The target is the chemotaxis protein CheW from Novosphingopyxis, shown here as a single chain that may be one domain of the protein. CheW is an adaptor that links chemoreceptors to the kinase CheA. Its sequence is: MRDLYLVAHIAGTQVAICTQEVESVVSVGEVVPIPAAPRRVAGMFALRSRVVTLIDPTWMVTGKHSRAEEGATAIVAEVGGHVYGFIAEAVEDVVTIPTDWIREAGGIASGWSDLAVGVATMEDRTLLVVRLENFITAPRRLAA

The binder is a 67-residue minibinder built from short helices. The starting sequence is: MPRSEEELVRAFAELYRRYGGDYARLAEEIAKDPELFEFILGEARALPDVYGESFRAALEELRRRRA

This is the structural model for those sequences.
């Protein structure tokens, strides 16, 4: 149970996110820009009766924006008492990743050095283990 | 009756569509709708890393001048 990870595609990379961080996966509604927001912020949208701040992790990794439009897939999580959505290219499924299959990242992936916390080596693939809060708190390494 | 957050976001979207090129003007238009103003100012205060400093400053200036 505690070894459950959501597998998603972000910035062309397969990532694993501990399911305890994830509230839901949704299709984004109308995205409303936020004035003078930093580039990692794509805007906001309403989810039921709540406002969700939409984050573009692809910008954080590559310096290029993803498609932050209505219909995009977002992973919803509460961080620091506020609700965020993290745009993903795709969300696959939930998998079990034993802790001893996860090794410390050590800044191996370009663009991911301040974001990834580990690397999971699965039988058929490698997943970057990330914490969603890092997309909010990480240095603005690629901001221009 | 108070508007839901969804209704407030929609109201903001309409103003942004018209005035988003001028953040000071946008803030002034938001301030004409007290419920929307309280909502957006509240969000900007709670999320200082999300709302830009120039826009937040405009909202705070308008709060200071209001009776």
């Amino acid at each position: 149970m505690r070894d459950l990870y959501l597998v998603a595609h972000i910035a062309g990379t397969q990532v694993a996110i501990c399911t305890q961080e994830v509230e839901s996966v949704v299709s984004v509604g109308e995205v409303v820009p936020i004035p003078a927001a930093p580039r990692r912020v794509a805007g906001m949208f309403a989810l039921r009766s709540r406002v969700v701040t939409l984050i573009d992790p692809t910008w954080m990794v590559t310096g290029k924006h993803s498609r932050a439009e209505e219909g995009a897939t977002a992973i919803v999580a509460e961080v620091g008492g506020h609700v965020y959505g993290f745009i993903a290219e795709a969300v696959e499924d939930v998998v079990t990743i034993p802790t001893d299959w996860i090794r410390e990242a050590g800044g191996i992936a370009s663009g991911w050095s301040d974001l990834a916390v580990g690397v999971a080596t699965m039988e058929d693939r490698t997943l970057l283990v990330v914490r969603l809060e890092n997309f909010i708190t990480a240095p603005r390494r690629l901001a221009a | 009756m108070p508007r839901s957050e969804e209704e407030l976001v929609r109201a903001f979207a309409e103003l942004y569509r018209r005035y988003g090129g001028d953040y000071a003007r946008l803030a002034e238009e938001i301030a004409k709708d007290p419920e929307l103003f309280e909502f957006i100012l509240g969000e900007a205060r709670a999320l200082p890393d999300v709302y830009g400093e120039s826009f937040r400053a405009a909202l705070e200036e308008l709060r200071r001048r209001r009776a």

Every structure described here is a computer model, and every verdict on binding is calculated from such models; nothing has been measured.

In the starting model, the binder lies across a largely nonpolar face of the target, made of strand residues such as M44, A46, V51 and T53 and a proline-rich loop, I34 to P38. Helix 1 of the binder runs along one side: E5 hydrogen-bonds to the backbone of target V51 and also rests on that residue, E6 sits against target A46, V9 and A13 touch V32, F12 reaches V32, P35 and M44, and Y16 covers P33 and P35. In helix 2, Y23 packs against P35 and A36 and hydrogen-bonds to the backbone of A36. F39 in helix 3 meets V51. The loop after helix 3 brings L47 to H82, V50 into a pocket formed by I34, V41 and T53, and Y51 to I34, while the backbone of G52 pairs with that of P35 and A36. F55, in helix 4, packs on P35.

The first variant carries G52Y, in the binder's loop. It is strongly disfavored by the calculation, far below the starting design. G52 has no side chain, and its backbone hydrogen-bonds with the backbone of target P35 and A36. With tyrosine there, the model no longer places the residue reliably, so its new contacts cannot be read. A likely reason is that a bulky ring does not fit where the two backbones run so close. The starting design remains the current lead.

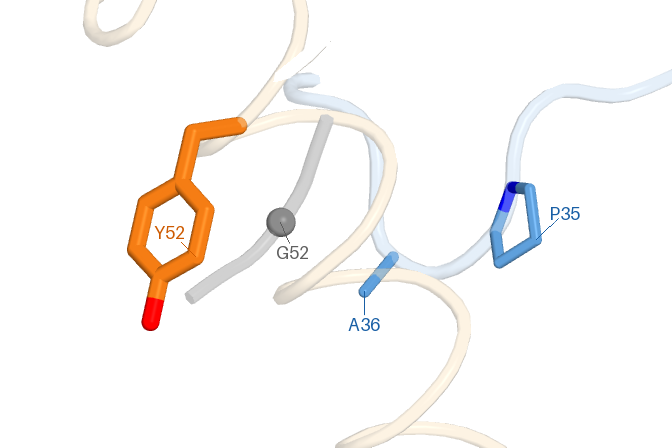
Close-up of G52Y laid onto the earlier design's pose, with the old side chain gray, the new one orange, and target residues P35 and A36 blue. In every panel, a dashed line is a polar contact in that particular model; the description keeps to bonds found in a majority of the models.

The next variant, F55M, changes a helix 4 residue that lies on target P35. It scores far below the current lead. Phenylalanine offers a flat aromatic face to the proline; methionine is also nonpolar but flexible and not aromatic, and its position in the model is uncertain. The loss may reflect the missing ring. The starting design stays in place.

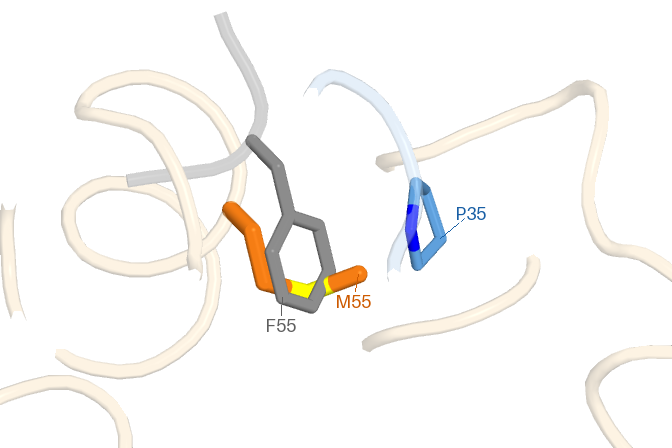
Close-up of F55M, with target residue P35.

S54W sits one position earlier in helix 4. The modelled interface deteriorates, plainly though not as steeply as with F55M. S54 is at the edge of the interface, with only a marginal contact to target A36. Tryptophan is much larger, and no dependable placement emerges for it; the space beside A36 is probably too tight for such a side chain. The current lead is unchanged.

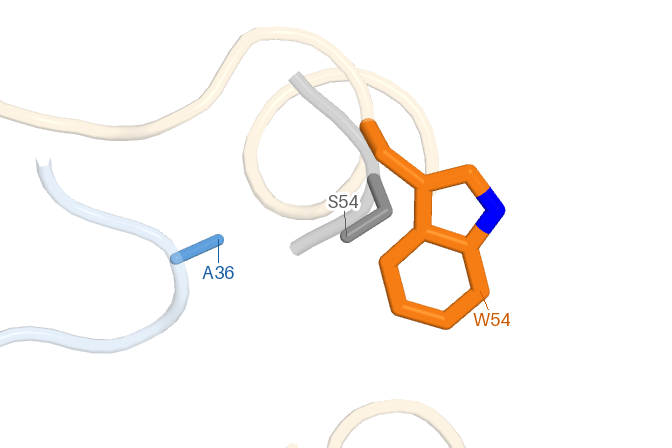
Close-up of S54W, with target residue A36.

L47A trims a loop residue that packs against target H82. It is predicted to impair binding by a large margin. Alanine is nonpolar like leucine but much shorter, and the model gives it no trustworthy position. The simplest inference is that the lost bulk leaves H82 poorly covered. The starting design is kept.

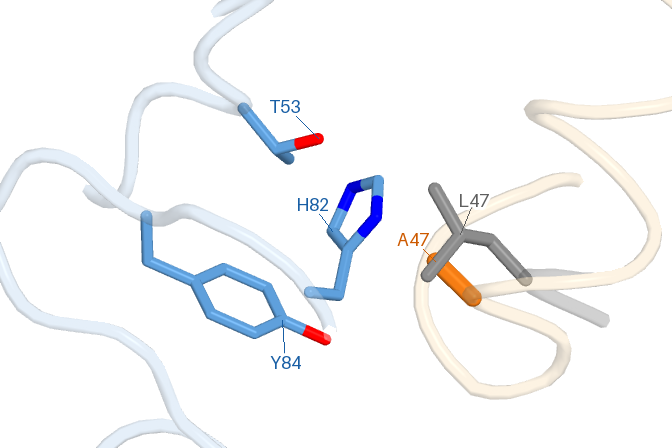
Close-up of L47A, with target residues T53, H82 and Y84.

Two mutations come together in A11R + V50R. The pair scores far below the current lead. A11, in helix 1, has no steady contact with the target, whereas V50 fills the pocket lined by target I34, V41 and T53. Neither arginine is placed with confidence. A long, charged side chain suits a mostly nonpolar pocket badly, which makes V50R a natural suspect, but the two changes are never separated. The lead does not move.

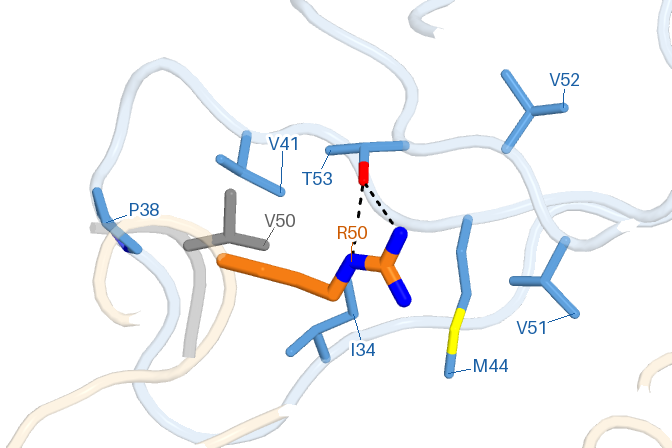
Close-up of V50R, with target residues I34, P38, V41, M44, V51, V52 and T53.

F55L returns to the helix 4 position facing target P35, this time with leucine. The calculation again disfavors it heavily. Leucine is greasy and branched but, like methionine, has no ring, and its pose is equally unreliable. Both results fit the idea that P35 prefers an aromatic partner here. The starting design carries on.

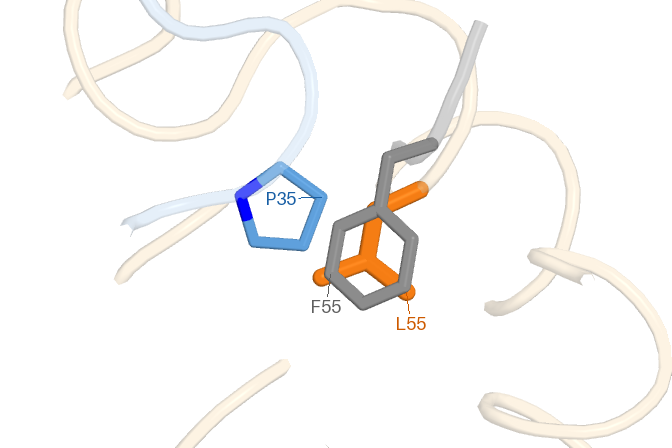
Close-up of F55L, with target residue P35.

V9Q + Y51F pairs a helix 1 mutation with one in the loop. Relative to the current lead, the modelled interface is plainly worse. V9 rests on target V32 and Y51 on target I34, both nonpolar partners. Glutamine puts a polar group against V32, a probable cost, while phenylalanine keeps the ring of tyrosine and drops only its hydroxyl. Neither new side chain is confidently positioned, and the blame cannot be divided between them. The lead stays the same.

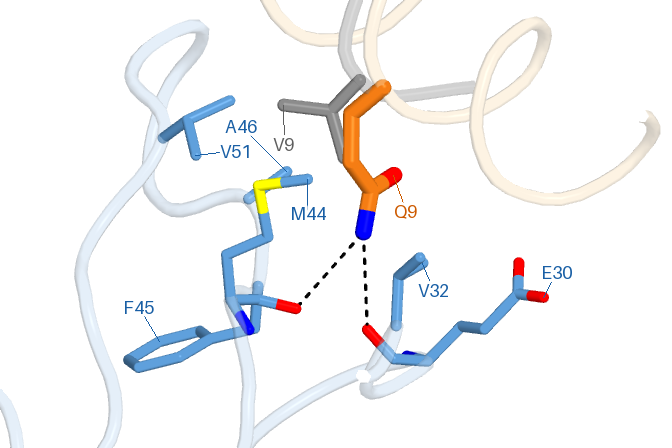
Close-up of V9Q, with target residues E30, V32, M44, F45, A46 and V51.

L47Y + D49K alters two positions in the same loop. This variant falls far below the current lead. L47 covers target H82, and D49 has only a glancing contact with target P38. The tyrosine is larger and more rigid than leucine, and the lysine reverses a charge; neither settles into a credible pose. Tyrosine may simply be too big for the space at H82, though D49K could contribute. The starting design is retained.

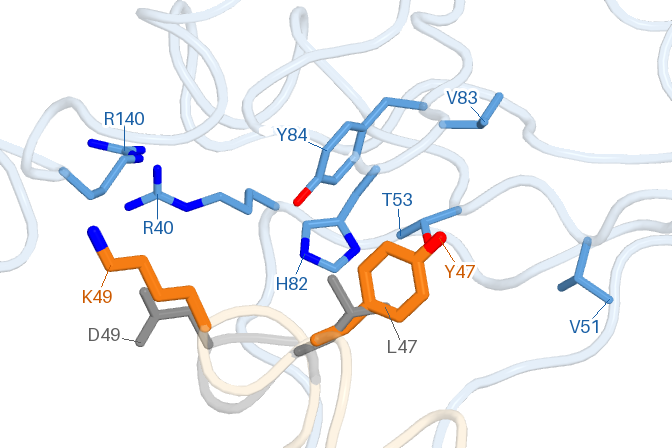
Close-up of L47Y and D49K, with target residues R40, V51, T53, H82, V83, Y84 and R140.

E5K changes the residue near the start of helix 1 that hydrogen-bonds to the backbone of target V51. It is strongly favored by the calculation, scoring far above the current lead. The hydrogen bond disappears, but K5 now lies along target S49, R50 and V51, where E5 packed only on V51. Charge does not explain the gain, since a lysine beside target R50 brings two positive groups together; the broader contact of the long side chain is the more likely source. E5K is carried forward, and the design containing it becomes the current lead.

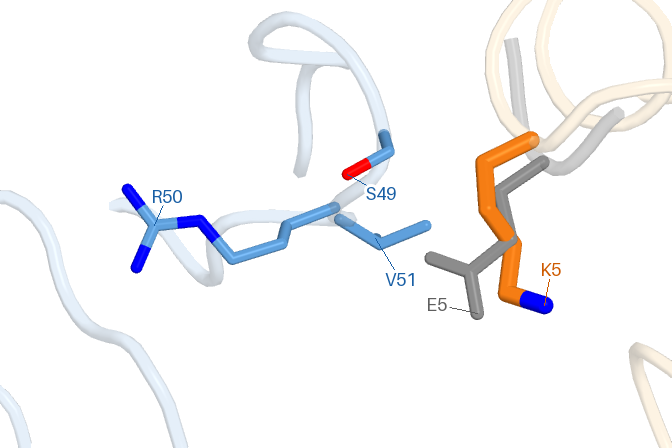
Close-up of E5K, with target residues S49, R50 and V51.

With K5 in place, E6N changes the neighboring helix 1 residue. The score is essentially level with the current lead. E6 packs on target A46, and N6 does the same. Asparagine is shorter and uncharged, so the negative charge at this position seems to matter little. As there is no gain, E6 is retained.

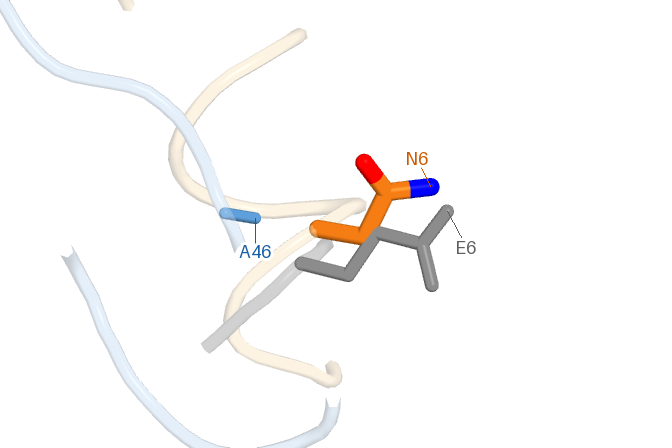
Close-up of E6N, with target residue A46.

Y16M replaces a helix 1 tyrosine that covers target P33 and P35. Here too the calculation sees practically no difference from the current lead. M16 keeps both proline contacts and adds target V32, while the binder's Y51 loses its packing on P35. One nonpolar surface appears to stand in for another, with small shifts that may offset each other. Y16 remains in the lead.

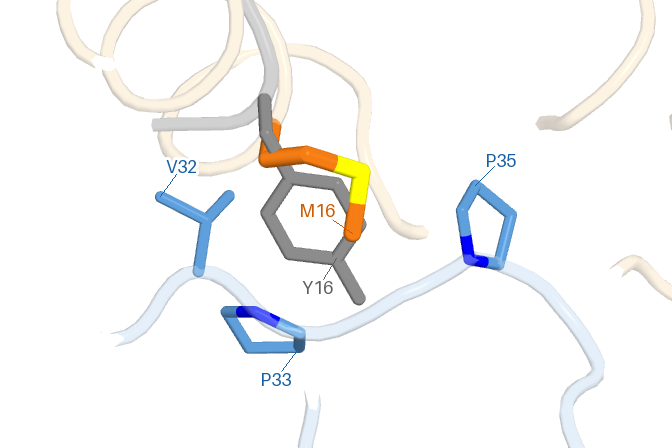
Close-up of Y16M, with target residues V32, P33 and P35.

A46N + S54M joins a mutation at the end of helix 3 to one in helix 4. The pair is predicted to impair binding severely compared with the current lead. The binder's A46 and S54 both sit at the margin, beside target H82 and A36 respectively. In the variant, the backbone of N46 forms a hydrogen bond to H82, M54 finds no lasting contact, and K5 lets go of target R50. An added hydrogen bond alongside so large a drop is not something these contacts explain, and the two mutations cannot be told apart. The lead is unaltered.

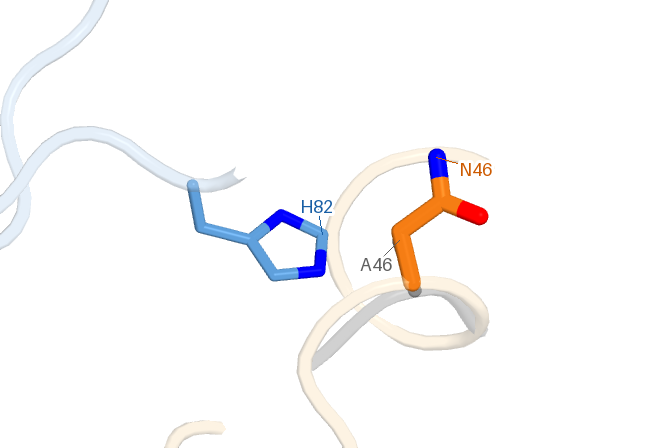
Close-up of A46N, with target residue H82.

Y51M + G52L affects two adjacent loop residues. Its score lies far below that of the current lead. In the lead, Y51 packs on target I34 and P35, and the backbone of G52 hydrogen-bonds with that of P35. Neither replacement has a dependable pose. Leucine, like the tyrosine tried earlier, adds a side chain where glycine has none, so crowding is a reasonable guess, but the loss of the Y51 ring may also count. The lead holds.

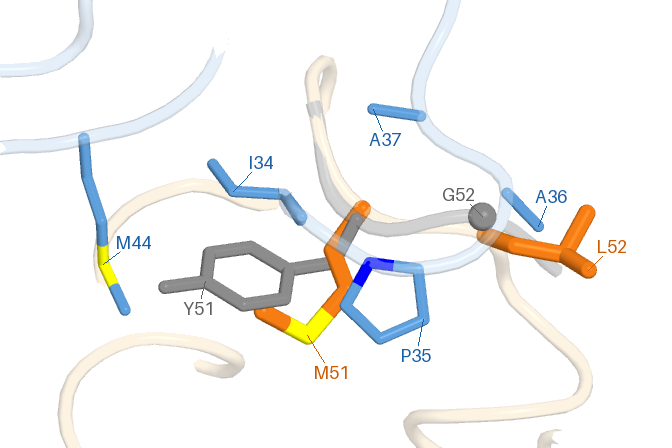
Close-up of Y51M and G52L, with target residues I34, P35, A36, A37 and M44.

Y23M + F55M removes two aromatic residues at once. The modelled interface deteriorates sharply against the current lead. Y23 packs on target P35 and A36 and hydrogen-bonds to the backbone of A36, a bond that methionine's side chain cannot replace; F55 packs on P35. Both methionines are left without a reliable position. F55M was heavily disfavored alone in the starting design, so this result says little about Y23 by itself. Both aromatics stay.

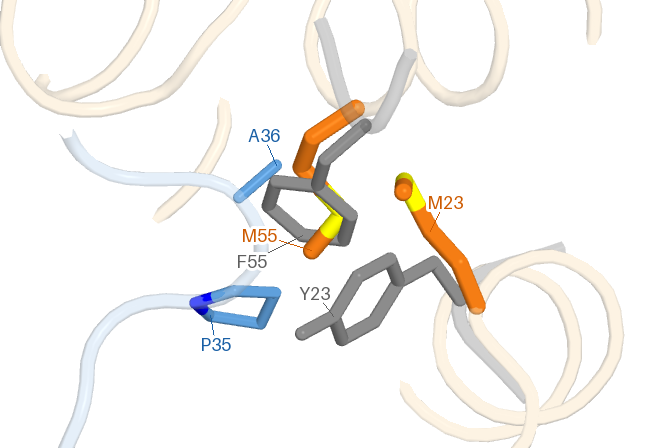
Close-up of Y23M and F55M, with target residues P35 and A36.

L47K puts a charged side chain opposite target H82. It is disfavored by a wide margin. This time the new residue can be seen: K47 skims target V51, T53 and H82 without settling firmly on any of them. Lysine has the length to reach, so the shortfall probably lies in its charged, polar end, which suits this nonpolar contact less well than leucine does. L47 is kept.

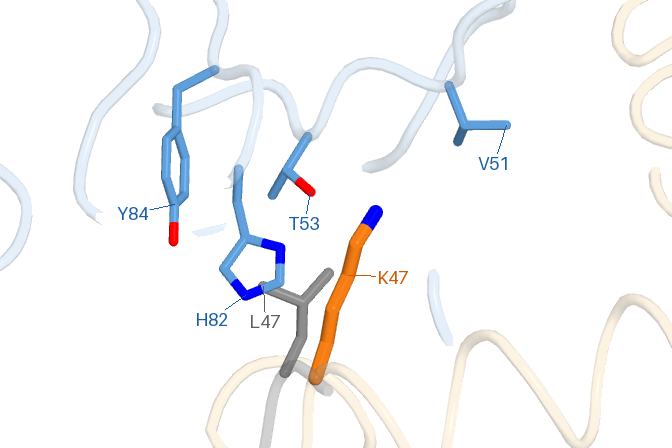
Close-up of L47K, with target residues V51, T53, H82 and Y84.

L47S tests a small, polar residue at the same place. The variant scores far below the current lead. S47 has only a faint contact with target H82. Elsewhere, the binder's E43 gains packing on target V51 and K5 loses its contact with R50. Serine is both shorter and more polar than leucine, and either property could account for the weaker cover over H82. The lead is unchanged.

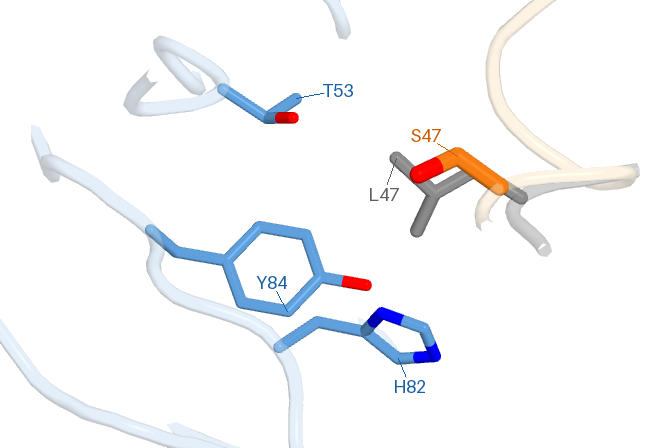
Close-up of L47S, with target residues T53, H82 and Y84.

K5M + E6R changes two neighbors in helix 1. The calculation favors the pair, with a plain improvement over the current lead. M5 keeps the contacts of K5 with target S49, R50 and V51 and adds target A46, while R6 moves to the fringe of A46, where E6 had packed. In addition, the binder's R10 forms a salt bridge with target E30, and E43 packs on V51. An uncharged, flexible methionine plausibly suits this patch and avoids placing a positive charge near R50, but the share owed to E6R is unknown. Both mutations are carried forward.

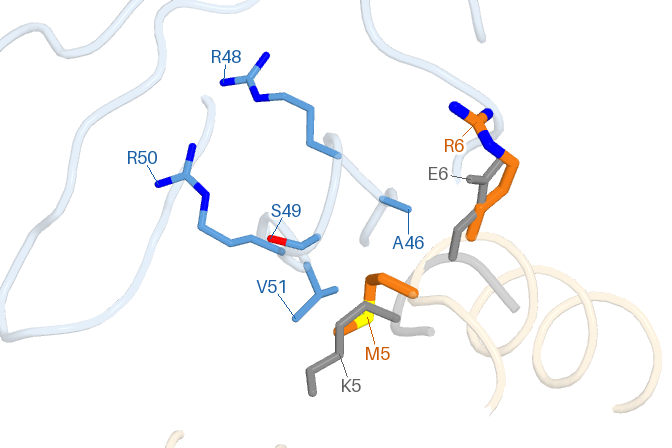
Close-up of K5M and E6R, with target residues A46, R48, S49, R50 and V51.

This last variant is the best design overall, predicted to bind far better than the starting one. It differs from the start at two positions, E5M and E6R, and its modelled interface is confident. Its sequence is: MPRSMRELVRAFAELYRRYGGDYARLAEEIAKDPELFEFILGEARALPDVYGESFRAALEELRRRRA

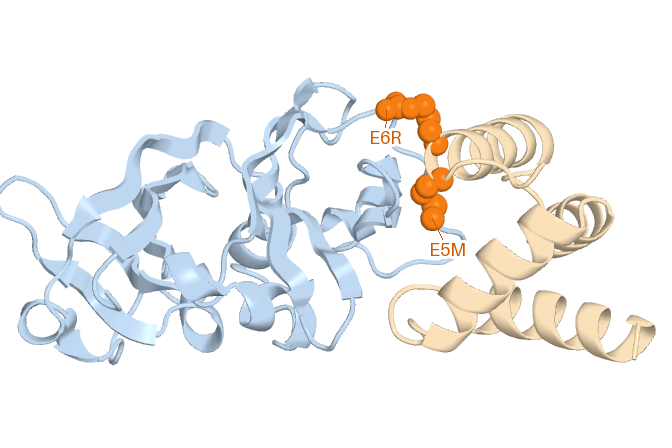
The whole final complex, with the target pale blue, the binder pale orange, and the side chains that differ from the start shown as orange spheres.

Taken together, the predictions favor a binder that presents a mostly nonpolar, closely fitted surface to this face of CheW. At position 5, beside target S49, R50 and V51, they favor a long side chain that spreads over the patch: lysine is far better than glutamate, and methionine, tested together with E6R, is better again. Position 6 looks tolerant, since asparagine matches glutamate and arginine appears in the best design, though its own effect is not isolated. Position 16 accepts either tyrosine or methionine over the target's prolines.

The loop and helix 4 are far less forgiving. Position 47 needs leucine against H82: alanine, serine and lysine all lose heavily, as does tyrosine when paired with D49K. Position 55 calls for phenylalanine on P35, as neither leucine nor methionine replaces it. Glycine is the safe choice at 52, where tyrosine fails alone and leucine fails alongside Y51M. Tryptophan at 54 is best avoided.

Other lessons are more tentative because the mutations were made in pairs. Keeping V50 in its nonpolar pocket, V9 and Y51 on their nonpolar neighbors, and Y23 on P35 and A36 is consistent with every result, but none of these positions was tested alone. The broad advice is to keep the loop compact, keep an aromatic ring on P35, avoid polar or ill-sized replacements opposite H82, and look for improvement at the start of helix 1, where the predictions leave room for change.